Substitutions in a minibinder against a YecA family protein

The target is a YecA family protein from Betaproteobacteria, or possibly one domain of it. The site combines helices and loops, with nonpolar side chains lying among many acidic ones.

Target sequence: MAPPSLTPLSDADIQQLESQLDALPEPLQPLDISALDGYLCGVLLQPRRVAAEKWQRFVVDVDGQPAPGGPALNELQALVLRRHAEIDAAIAQRAWFDPWVYQLDDADDPSESLLPWVAGFAAAMDHFPALMDLDAPELVEPLALVYMHFPPEDLEDADALLEVIETLEPPADLPEAVQDLVRALMLMADVTRPRAPAPRLAQRPAPRRGPPRRLGGGPRGR

Starting binder, a helical protein of 93 residues: MTEQDRKDIEELEQDPDVAALFAELQKPKIESARLAKKLGKAFDKVVGDKELTKKLVKIAGLYIKQTEDEAERLRHFLLLYQADYRARKRKQR

All structures and outcomes here are computed predictions, and real binding may differ. Each step modifies the current lead, the best design so far. Residues belong to the binder unless assigned to the target.

1. L78F/R88K/Q92R is predicted to weaken binding greatly. In helix 5, L78 rests against target L31 and A119; the bulkier phenylalanine also reaches target A35 and V62, possibly crowding them. K88 loses the arginine's contact with target L104, and R92 only grazes the target. The starting design remains the current lead.

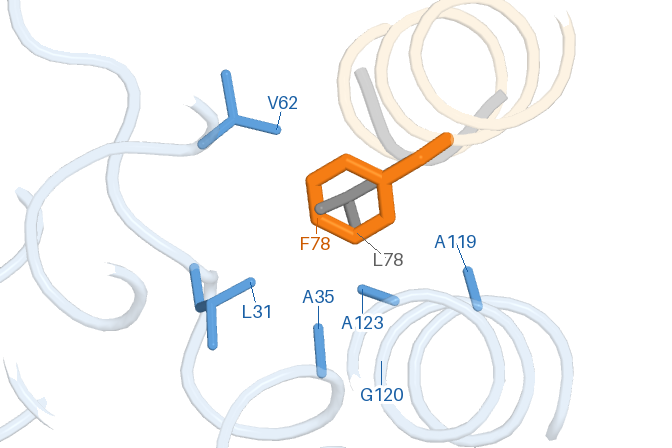
L78F beside target L31, A35, V62 and A119, with the old side chain gray, the new one orange and target residues blue. Only one of the repeated predictions is pictured each time, with dashes for its possible hydrogen bonds; some don't hold up in repeat predictions, and the text doesn't count them.

2. K65R/R93Q improves predicted binding and becomes the current lead. In helix 4, R65 keeps the lysine's contact with target E153 and adds a salt bridge to target D154. Position 93 has no steady contact before or after, so arginine's longer reach at 65 is the likelier explanation.

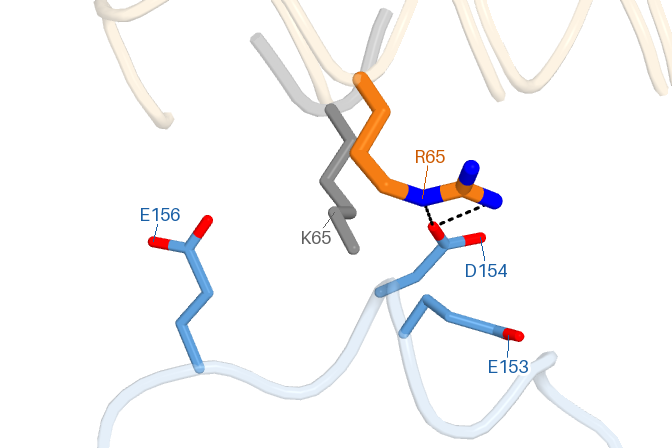
K65R near target E153, D154 and E156.

3. R65H/R75N is predicted to bind worse and is dropped. H65 hydrogen-bonds to the backbone of target E153, and N75 to target V62 and D63, but the salt bridges to target D154 and D63 disappear. Neutral hydrogen bonds seem a poor exchange for positive charge here.

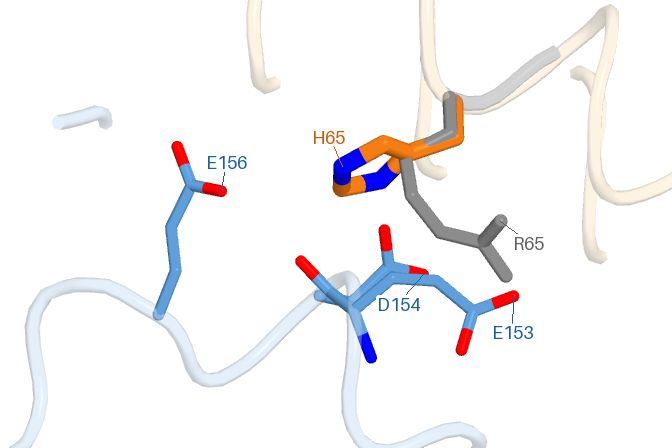
R65H near target E153, D154 and E156.

4. R73K/Y85Q leaves predicted binding about the same, and the current lead stands. K73 loses a salt bridge to target E156. Q85 retains the tyrosine's packing against target Y102 and L104 and adds target P116, while R88 gains a bridge to target E112. These changes may offset one another.

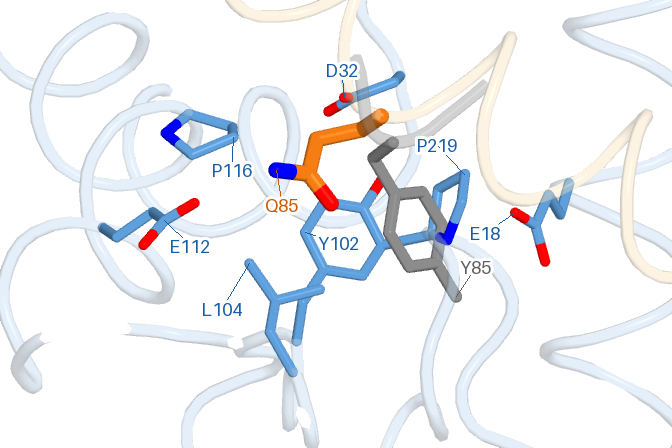
Y85Q with target Y102, L104, E112 and P116.

5. F77K/Y85F sharply reduces predicted binding and is set aside. In the current lead, F77 lies against target D154, and Y85 against target Y102 and L104. Lysine might seem a good partner for aspartate, but the variant cannot be placed reliably, so its contacts offer no explanation.

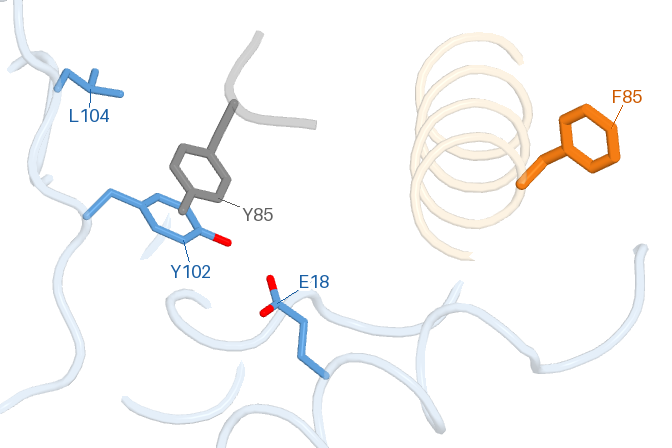
Y85F overlaid on the earlier pose, near target E18, Y102 and L104.

6. S32I/F77N is predicted to bind far worse and is discarded. Its position on the target is uncertain. Isoleucine lacks the hydroxyl with which S32, in helix 3, bonds to target D63. This step and the previous one both remove F77, suggesting that its ring matters, though neither isolates it.

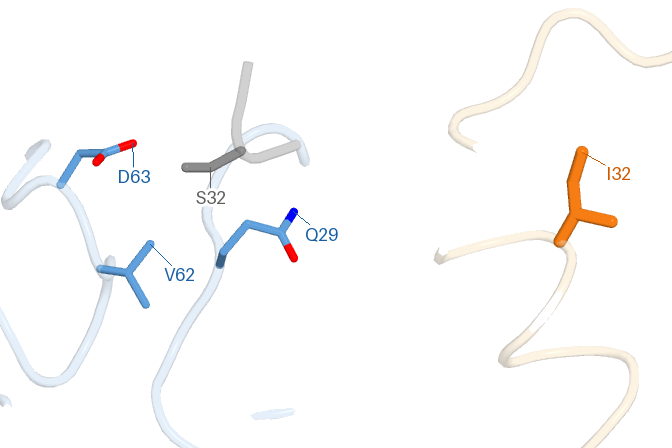
S32I overlaid on the earlier pose, near target Q29, V62 and D63.

7. With Y81F/Y85W, predicted binding is essentially unchanged, so neither substitution is kept. F81 still meets target L115 and F150 but cannot make the tyrosine's hydrogen bond to target D154. The larger W85 spreads onto target E112, S113 and P116 and bonds to the backbone of target E112, perhaps compensating.

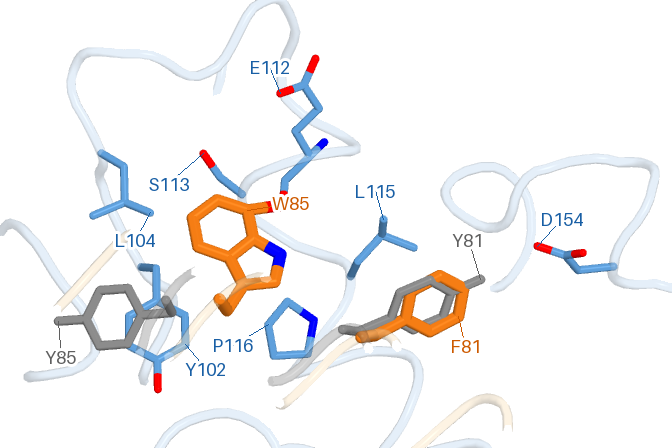
Y81F/Y85W among target Y102, L104, E112, L115 and D154.

8. A36L/R65Y/Y85F is predicted to weaken binding severely and is dropped. No dependable arrangement of the complex emerges. Leucine may be too large where A36 sits against target Q29, tyrosine cannot replace the R65 salt bridge, and F85 lacks a hydroxyl. Their effects cannot be separated.

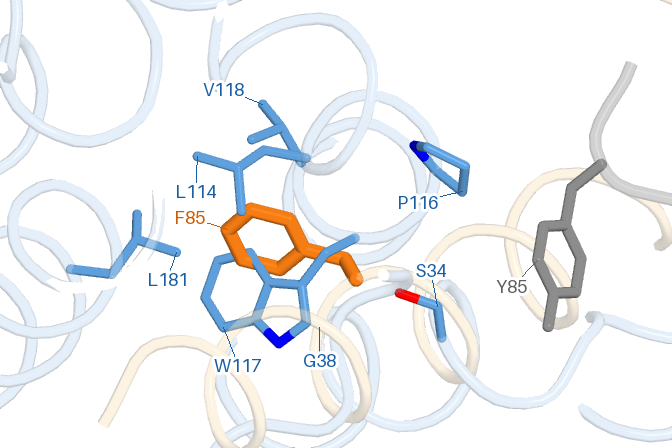
Y85F overlaid on the earlier pose, with target S34, L114, P116 and W117.

9. V57F/Y85I is predicted to strengthen binding and gives the new current lead. In helix 4, V57 has no steady contact, whereas F57 just reaches target L115. I85 keeps the packing against target Y102 and L104 and adds target P116. Extra nonpolar contact may outweigh the hydrogen bonds that Q82 and R86 lose to the target's backbone.

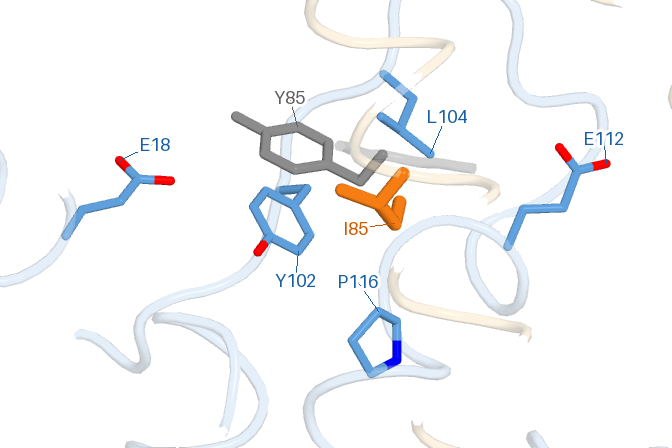
Y85I with target Y102, L104 and P116.

10. R34T/I85Y makes little difference to predicted binding and is not carried forward. Neither residue at 34 engages the target steadily. Y85 gives up target P116, while Q82 regains its bond to the backbone of target D32. Since restoring tyrosine appears neutral, F57 probably accounts for the gain in step 9.

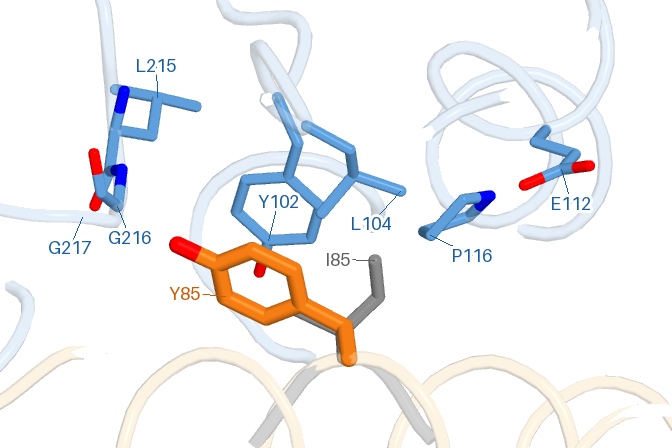
I85Y with target Y102, L104, E112 and P116.

11. L74R/I85Y/R86Q is predicted to bind better and becomes the current lead. R74 trades leucine's contacts with target A122 and A123 for a salt bridge to target D126. Q86 exchanges a bridge to target D22 for a hydrogen bond to target D32. Y85 now also touches target S34 and S113 and bonds to the backbone of target Y102. Tyrosine brings no evident gain in step 10, so any benefit here likely depends on the accompanying substitutions.

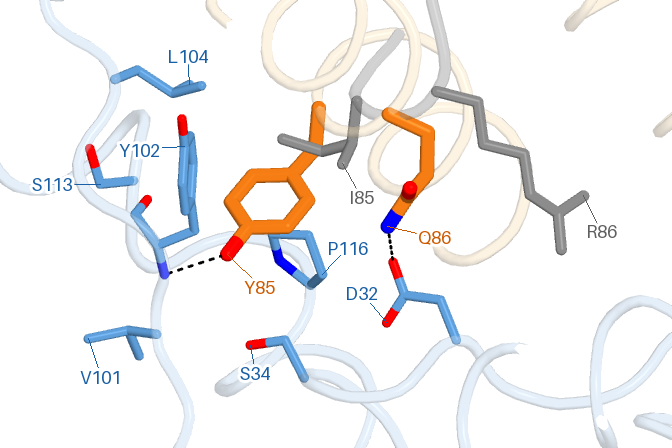
I85Y/R86Q with target D32, S34, Y102, L104 and S113.

12. S32T/Q92R reduces predicted binding, leaving the current lead in place. T32 preserves the hydrogen bond to target D63. Q92, however, has come to bond with target Y102, Q103 and D105, whereas R92 merely brushes target Q103. Losing this network along the target's loop is the more plausible cause.

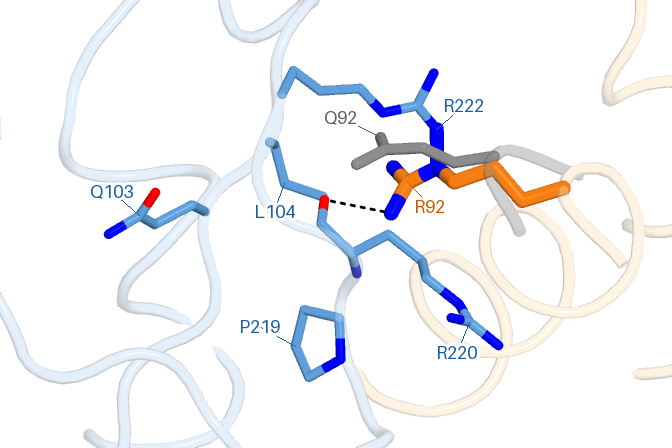
Q92R near target Q103 and L104, with the old binder overlaid on the new pose.

13. R75Y/Y81T is predicted to bind much worse and is rejected. The variant has no reliable placement, but the chemistry suggests two losses. Tyrosine removes the charge that pairs R75 with target D63, and threonine is probably too short to cover target L115, A119, F150 and P151 as Y81 does.

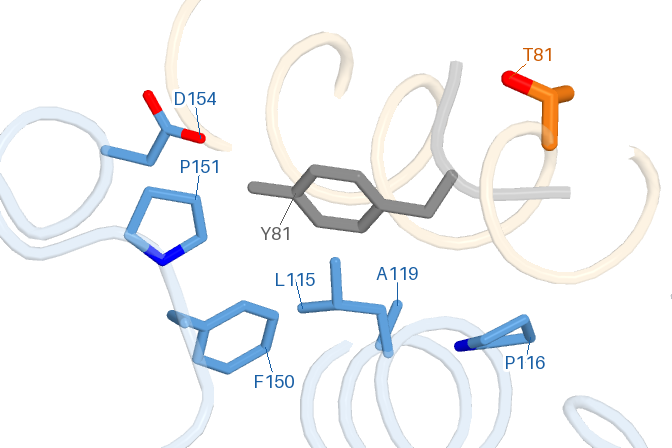
Y81T overlaid on the earlier pose, among target L115, A119, F150, P151 and D154.

14. R65K/R74L/Y85I greatly reduces predicted binding and is not kept. The binder shifts, and all three positions lose steady contact, including the salt bridges to target D154 and D126. Each new residue appears in an earlier lead, so the fault may lie in this combination and its surroundings.

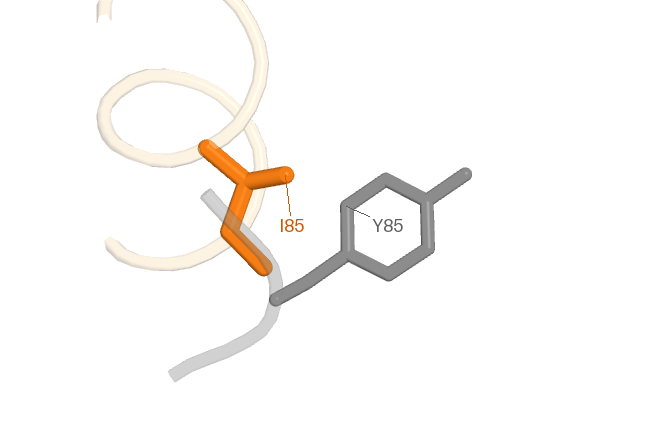
Y85I with the old binder overlaid on the new pose and no target residue near enough to draw.

15. R65K/L78F/Q92R is predicted to weaken binding markedly, and the current lead is retained. K65 still contacts target E153 but lacks the bridge to target D154, and R92 loses the glutamine's hydrogen bonds. F78 again extends to target A35 and V62. Crowding would fit both this step and step 1, although both also include Q92R.

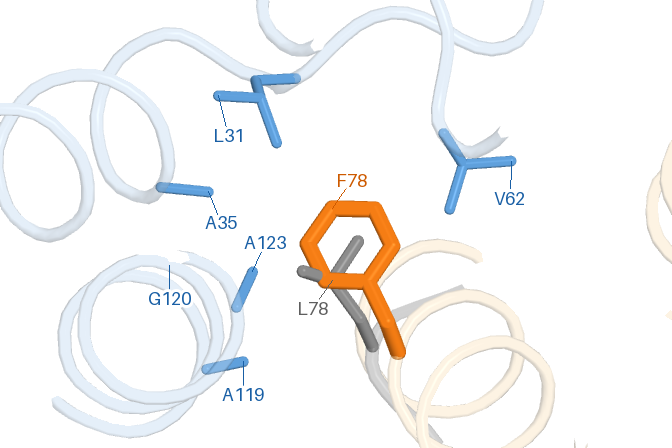
L78F beside target L31, A35, V62 and A119.

The best design overall comes from step 11. It differs from the start by V57F/K65R/L74R/R86Q/R93Q and is predicted to bind far better, with a confidently modelled interface.

Final sequence: MTEQDRKDIEELEQDPDVAALFAELQKPKIESARLAKKLGKAFDKVVGDKELTKKLFKIAGLYIRQTEDEAERRRHFLLLYQADYQARKRKQQ

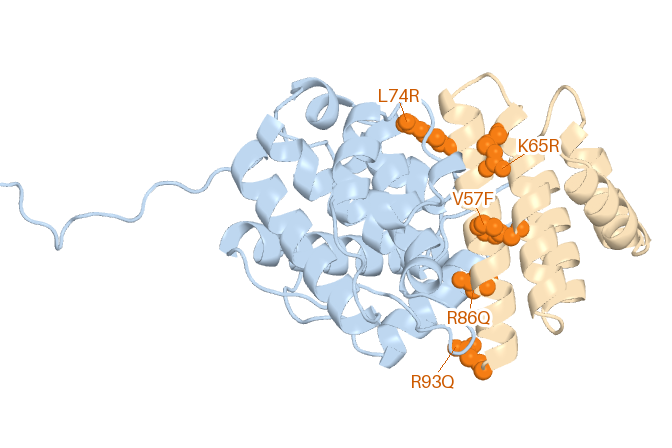
The final complex, with the target pale blue, the binder pale orange and side chains that differ from the start as orange spheres.

The predictions favor an interface carried by helix 5, with leucine at 78 and an aromatic ring at 81 covering the target's nonpolar patch, probably supported by phenylalanines at 57 and 77. Around this center, they favor arginines at 65, 74 and 75, facing target D154, D126 and D63, and glutamines at 86 and 92 for hydrogen bonds to the target's loops. Position 85 accepts several side chains, with tyrosine making extensive contacts in the final setting. The changes to avoid, each seen only alongside others, are extra bulk at 78, loss of the ring at 77 or 81, replacement of arginine at 65 or 75, and arginine at 92.